# Minibinder variants against the RNA-binding protein KhpA

The target was the RNA-binding protein KhpA from Candidatus Schekmanbacteria.

Target sequence: MKELIQIIVQKLVDKPEEVNISITESESTAIIEISVAKDELGLVIGKKGRIINSIRNIMNAVGRKNRKKVIVGIKE

Starting binder sequence: SEHEREALEKIAEGLAFVFKADNLDDDDDDEAERLYDKAKDALREAREIIDAHVDSPILRVMVDAATATFDENYEIFEEARQ

Co-folded model of the target and the binder:
């Protein structure tokens, strides 16, 4: 999960070295926090939140395979 | 494995092409089409690697979810061009 998000986000932004993906897991839940340069949040959110919502949908499909709820957020 | 990493990188590449196309201005139809073609090719390559070399249910779920994302966004792009 983390590696996929990290590669995607690094390809979307102009400062890939500032990308940090944090994951906190339990048996039933995974929490993923995306951090990028402050001026690049929009590249990850996308128009009307379409990109971050697509990322959420993909991670939830992966989470359902493992019977985990996945929460994806952007750290400001 | 190297095949698992290669497949993962192709899935991520395909999704990045989809998302870059989504971030383009509305009048960049030719560039958006190029990015969607690249996304389609990357996702096909990922599936071929998984089918031939990788026994990973998680990578299968990832490539299937990425394909669904491609299909949804390409349909929106096609409708917007009308």
């Amino acid at each position: 999960m983390k590696e996929l998000i990290q590669i995607i986000v690094q390809k979307l932004v102009d400062k890939p070295e500032e990308v940090n993906i944090s994951i906190t897991e339990s048996e039933s839940t995974a929490i993923i926090e995306i951090s990028v340069a402050k001026d690049e949040l929009g590249l990850v959110i996308g128009k009307k939140g379409r990109i971050i919502n697509s990322i959420r949908n993909i991670m939830n499909a992966v989470g359902r395979k493992n019977r985990k709820k996945v929460i994806v957020g952007i750290k400001e | 494995s190297e095949h698992e990493r290669e497949a993962l990188e192709k899935i991520a590449e395909g999704l990045a092409f989809v998302f870059k196309a989504d971030n383009l201005d509305d009048d960049d139809d030719d560039e958006a089409e190029r990015l969607y073609d690249k996304a389609k090719d990357a996702l096909r390559e990922a599936r071929e690697i998984i089918d031939a070399h990788v026994d990973s249910p998680i990578l299968r779920v990832m490539v299937d979810a990425a394909t669904a994302t491609f299909d949804e966004n390409y349909e929106i792009f096609e409708e917007a061009r009308q």

Every structure and binding outcome here was predicted by computation, and none was measured.

## Helix 1 and its neighbours on helix 3

The first variant was I11->V + L15->M, in binder helix 1, where I11 lay against target L4 and L15 against target I8 and I58. The changes did not appreciably alter predicted affinity, and the starting design was kept. Both new side chains met the same partners, suggesting that these sites accept modest changes in hydrophobic shape.

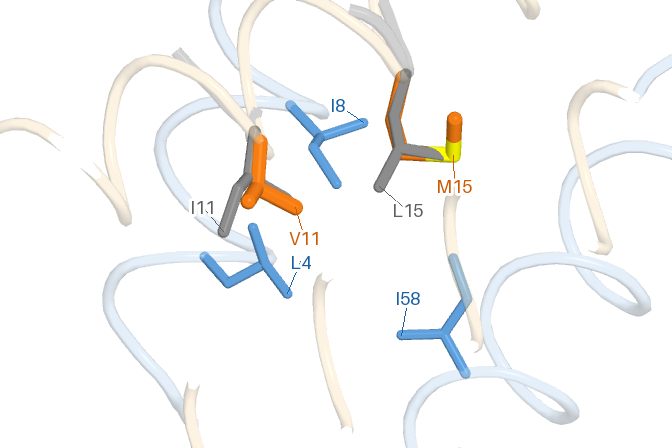
I11->V + L15->M near target L4, I8 and I58, with old side chains gray, new ones orange and target residues blue. Only one of the repeated predictions is pictured each time, with dashes for its possible hydrogen bonds; a bond that most other predictions lack is treated as absent in the text.

N23->K + A65->V replaced a hydrogen bonder to the backbone of target L43 and a helix 3 alanine resting on target I58. Against the starting design, the computed outcome was strongly negative for binding. Binder K23 lost the hydrogen bond and leaned on target I51, while V65 touched target I58 and A61. A charge beside hydrophobic residues, or crowding by the valine, may have been responsible.

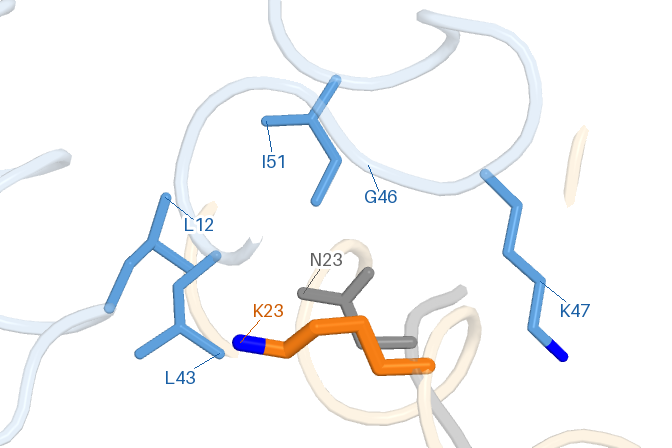
N23->K among target L12, L43, G46, K47 and I51.

In A12->R + D22->G, the old alanine had touched target I7 and the aspartate had formed a salt bridge with target R50. The pair rendered the binder far less potent in the prediction. R12 gained a salt bridge to target E3, but G22 only grazed target K47, and binder L8 and I11 came away from target L4. The new charge pair apparently could not repay the lost bridge and packing.

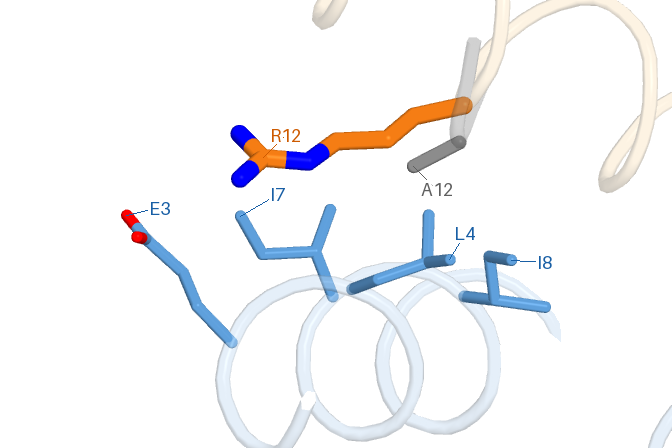
A12->R beside target E3, L4, I7 and I8.

Before L8->V + E13->M, binder L8 sat against target E3 and L4, and E13 hardly reached target K11. With the changes applied, predicted binding stayed about flat, and neither was kept. V8 held the same partners and M13 settled on target K11, while binder M62 lost target L4. Small gains and losses may have cancelled.

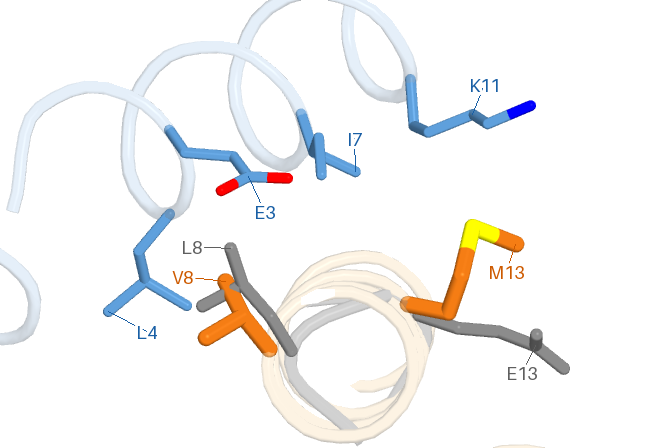
L8->V + E13->M with target E3, L4, I7 and K11.

N23->L + A66->S changed the asparagine bonded to the backbone of target L43 and an alanine with no lasting target contact. On this prediction binding became stronger, and the variant became the best design so far. L23 nestled against target L43 and I51, S66 only brushed target I58, and binder N73 gained a hydrogen bond to target R50 as K20 lost one to target K11. Hydrophobic packing by the leucine is a plausible reason, though neither change was tried alone.

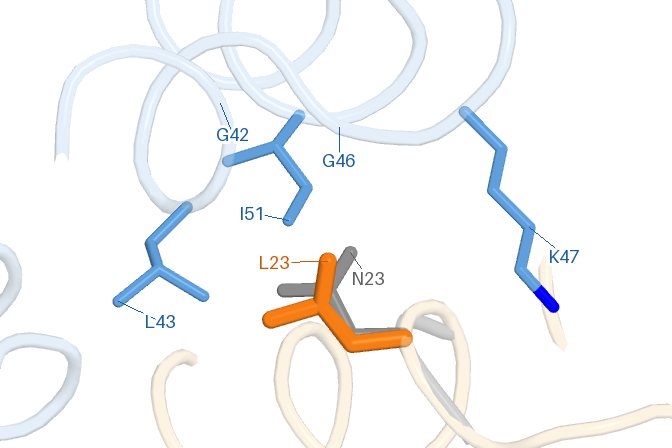
N23->L among target G42, L43, G46, K47 and I51.

## The hydrophobic centre and the target's K47 loop

A12->S + L15->W altered the binder's contact with target I7 and its contact with target I8 and I58. So edited, the binder was predicted to bind much less strongly than the best design so far. S12 added target K11 and W15 added target S54, but binder F19 lost target S54 and I55. The bulky indole may have pushed the phenylalanine out of place.

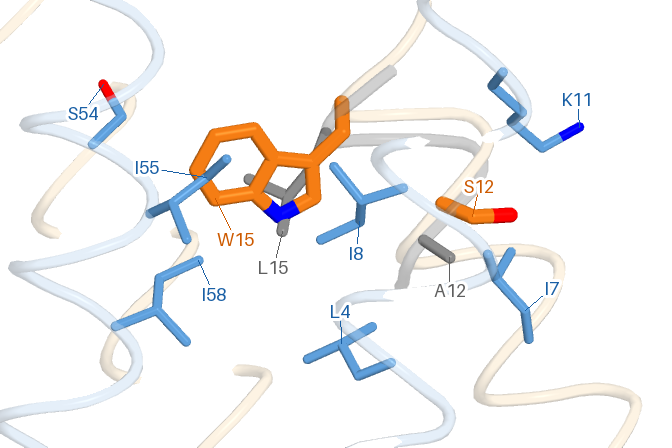
A12->S + L15->W facing target I7, I8, K11, S54, I55 and I58.

Next came A16->M + L23->Y, where the alanine had rested on target K11 and the leucine on target L43 and I51. The changes decreased predicted affinity. M16 kept its partner, and Y23 added contact with target G46 and hydrogen bonds to target G42 and K47, while binder N73 lost its bond to target R50. The contacts did not readily explain the decline, though either larger side chain might have strained the fit.

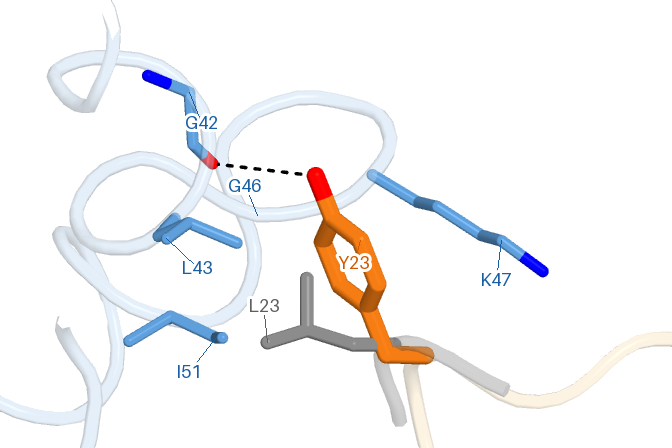
L23->Y beside target G42, L43, G46, K47 and I51.

L8->I + L23->G replaced two leucines, the first against target E3 and L4, the second against target L43 and I51. Compared with the best design so far, the computed outcome was negative for binding. Binder I8 retained both partners, whereas G23 merely skimmed target K47 and binder D22 stopped packing against target R50. Losing the side chain at position 23 was the likelier cause, since glycine covers little surface and tends to loosen a helix.

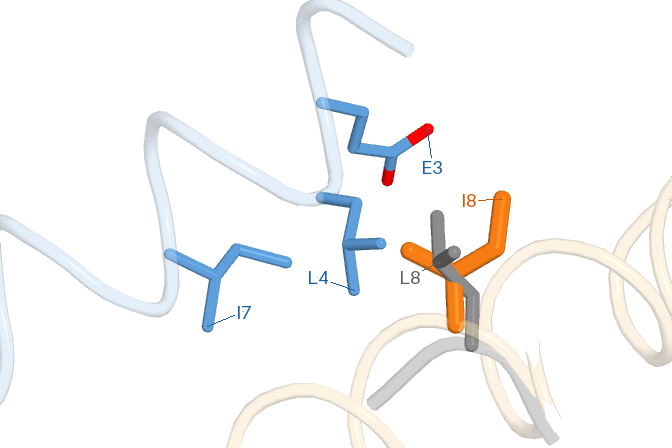
L8->I next to target E3, L4 and I7.

F19->L + D22->E exchanged a ring seated among target I8, L12, I51, S54 and I55, along with the aspartate paired with target R50. This left the modelled binder far less potent. L19 reached only target L12 and I51, and E22 lay against target R50 and I51 without a salt bridge. Both changes preserved chemical class, but leucine probably underfilled the site, and the longer acid seemed to misplace its charge.

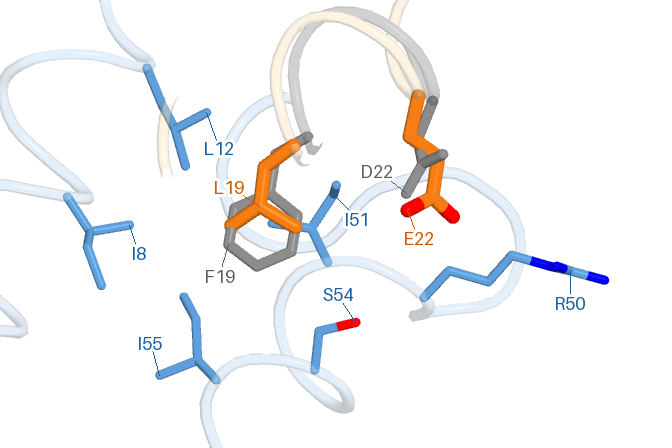
F19->L + D22->E with target I8, L12, R50, I51, S54 and I55.

F19->Y + D22->Y replaced the same central ring and the same partner of target R50. When the pair was applied, predicted binding went down. Y19 kept the ring's contacts and hydrogen-bonded to target S54, while Y22 traded the salt bridge for packing and a bond to the backbone of target K47. Binder L23 also lost target L43. The missing charge, or the cost of burying a hydroxyl, may have outweighed the new bonds.

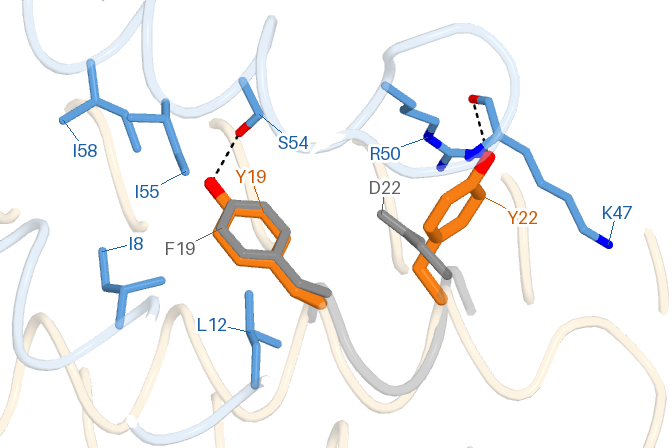
F19->Y + D22->Y among target I8, L12, K47, R50, S54, I55 and I58.

## The face shared by helices 1 and 3

M62->V + N73->H fell in binder helix 3, where M62 touched target V62 and N73 hydrogen-bonded to target R50. On this prediction binding was little different, and the best design so far stood. The valine made only glancing contact, while H73 lay along target R50 and bonded to target S54. Either both changes mattered little, or a gain at one offset a loss at the other.

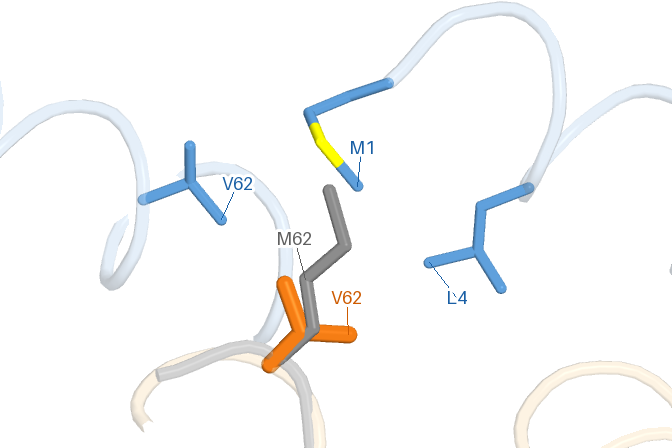
M62->V near target M1, L4 and V62.

L8->I + N73->F revisited the leucine on target E3 and L4 and the asparagine bonded to target R50. The edited binder was predicted to bind more strongly and became the best design so far, with L23 and S66 still in place. Binder I8 kept the leucine's partners, F73 packed against target R50 and S54, and binder K20 regained its bond to the backbone of target K11. An aromatic ring can lie favorably along arginine, which may explain the gain, although the isoleucine's share was not isolated.

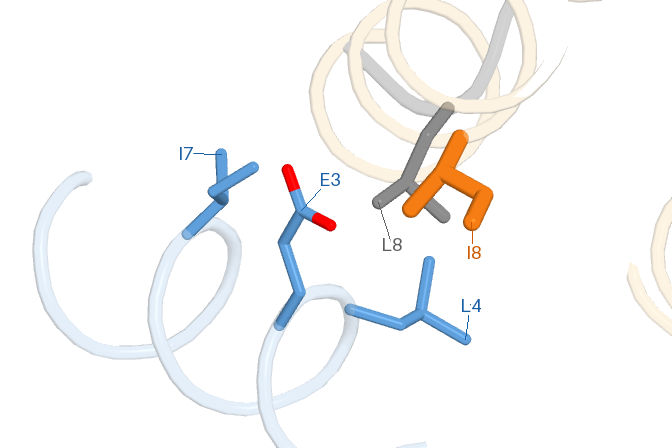
L8->I alongside target E3, L4 and I7.

In A16->G + F19->W, the alanine had touched target K11 and the phenylalanine had filled the site around target I8, L12, I51, S54 and I55. The changes sharply decreased predicted affinity. G16 scarcely reached target K11, while W19 kept most of the ring's partners and hydrogen-bonded to target S54. Binder I8 lost target E3. An oversized ring may have shifted the helix, or glycine may have destabilized it.

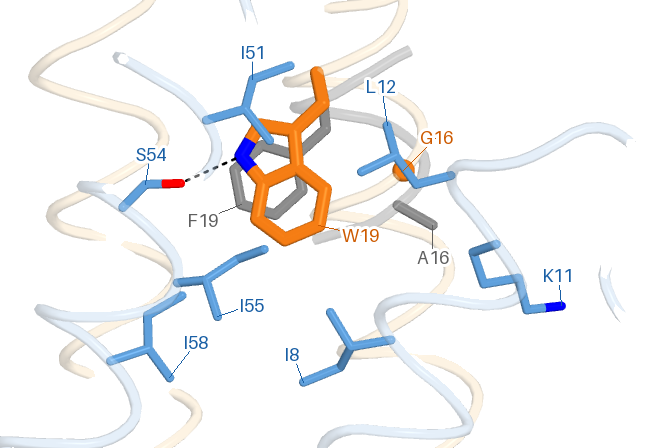
A16->G + F19->W with target I8, K11, L12, I51, S54 and I55.

M62->F + T69->Y enlarged a methionine lying on target L4 and V62 and a threonine just within reach of target S54 and I58. The computed outcome was strongly negative for binding. F62 spread onto target M1, I58 and M59, and Y69 hydrogen-bonded to target N57. However, binder D22 lost its packing against target R50, as did F73 against target S54. The added bulk may have propped the interface apart.

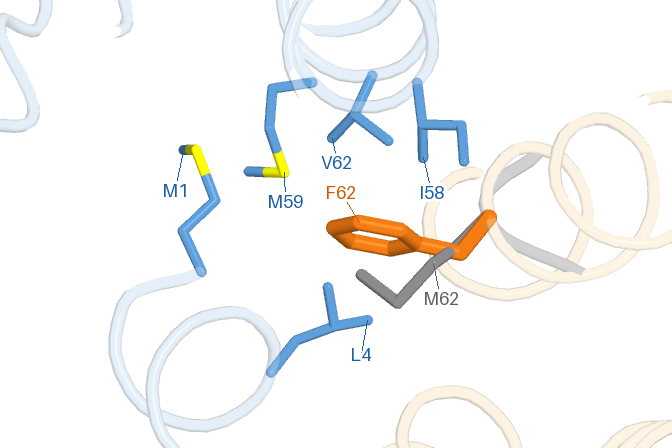
M62->F among target M1, L4, I58, M59 and V62.

A12->D + S66->Q replaced the alanine against target I7 and the serine that brushed target I58. The pair rendered the binder far less potent in the prediction. No reliable bound arrangement emerged, so contacts could not explain the result. A carboxylate facing a hydrophobic side chain could be costly, and each variant that replaced binder A12 had fared much worse, though always with a second change.

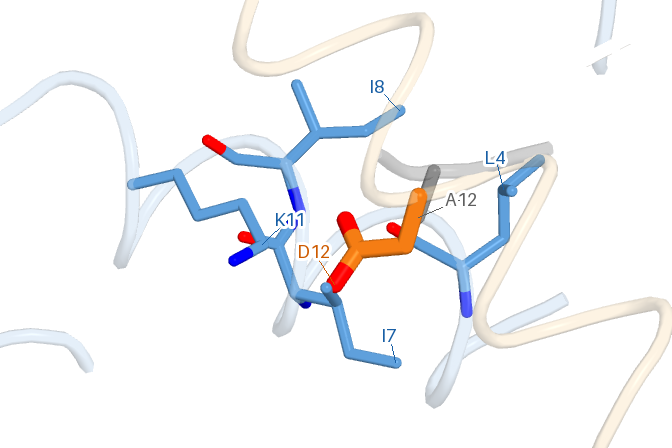
A12->D near target L4, I7, I8 and K11, with the variant overlaid on the earlier design's pose.

## The flanks and the adjoining core

Before R5->E + I58->K, binder R5 grazed target E3 and binder I58 rested on target N66. With both changes applied, predicted binding stayed roughly level, and they were not carried forward. E5 had no persistent contact, and K58 lay against target V62. These positions were probably exposed enough to leave a charge in water.

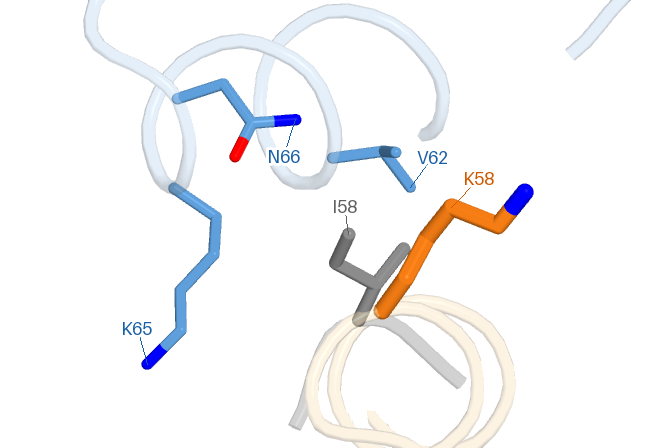
I58->K beside target V62, K65 and N66.

E9->I + L15->E changed a glutamate that touched target I7 near the like charge of target E3, and the leucine against target I8 and I58. On this prediction binding became weaker. I9 made only faint contact with target I7, while E15 kept the leucine's partners. Placing an acid between isoleucines likely cost more than any relief of repulsion returned.

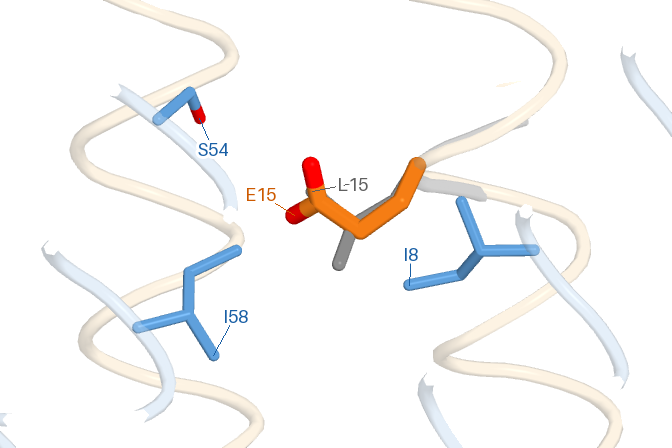
L15->E facing target I8, S54 and I58.

V61->T + F73->Y altered a valine against target A61, V62 and K65 and the ring against target R50 and S54. The edited binder was expected to bind about as strongly, so the best design so far was retained. T61 touched only target A61, while Y73 kept its packing and added hydrogen bonds to target S54 and the backbone of target R50. Those bonds may have offset the lost packing, or simply replaced bonds to water.

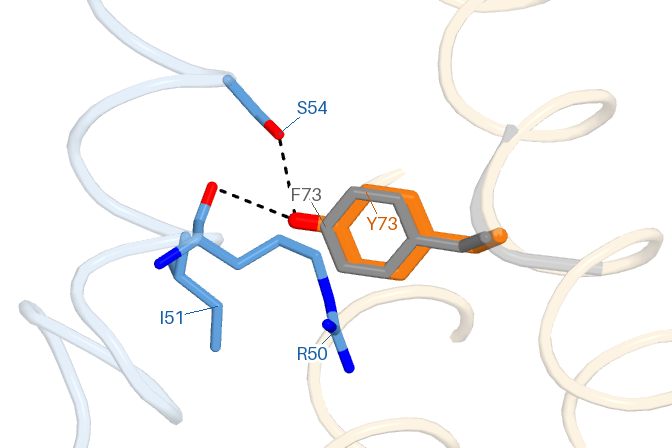
F73->Y next to target R50, I51 and S54.

## The interface as a whole

The best design overall carried L8->I + N23->L + A66->S + N73->F. It was predicted to bind better than the starting design, with a confidently modelled interface.

Final binder sequence: SEHEREAIEKIAEGLAFVFKADLLDDDDDDEAERLYDKAKDALREAREIIDAHVDSPILRVMVDASTATFDEFYEIFEEARQ

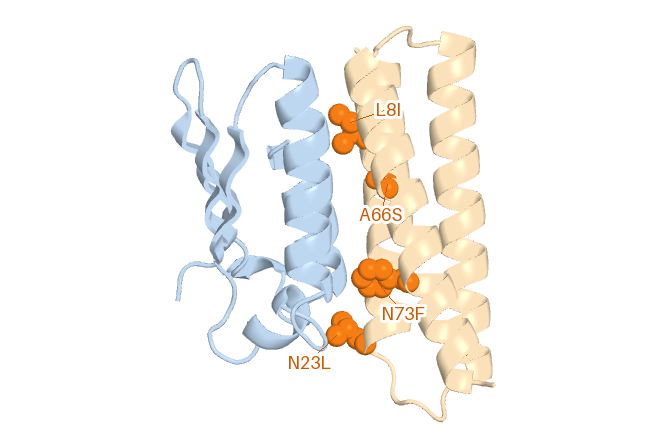
The final complex, with the target pale blue, the binder pale orange and side chains that differ from the start as orange spheres.

Because changes came in pairs, preferences at single positions are inferences. The predictions favored a hydrophobic stripe on binder helix 1: phenylalanine at 19 among target I8, L12, I51 and I55, leucine or methionine at 15, and leucine at 23 against target L43 and I51. They also favored alanine at 12 and 16, aliphatic side chains at 8 and 11 against target L4, and aspartate at 22 to pair with target R50. On helix 3 they favored phenylalanine or tyrosine at 73, along that same arginine, while binder positions 58 and 61 tolerated polar replacements.

The predictions argued against charge at binder positions 12, 15 or 23, glycine at 16, 22 or 23, any resizing of F19 or D22, and added bulk such as tryptophan at 15, valine at 65 or rings at 62 and 69. Extra contacts generally did not raise predicted affinity when they came at the expense of the central packing or the salt bridge to target R50.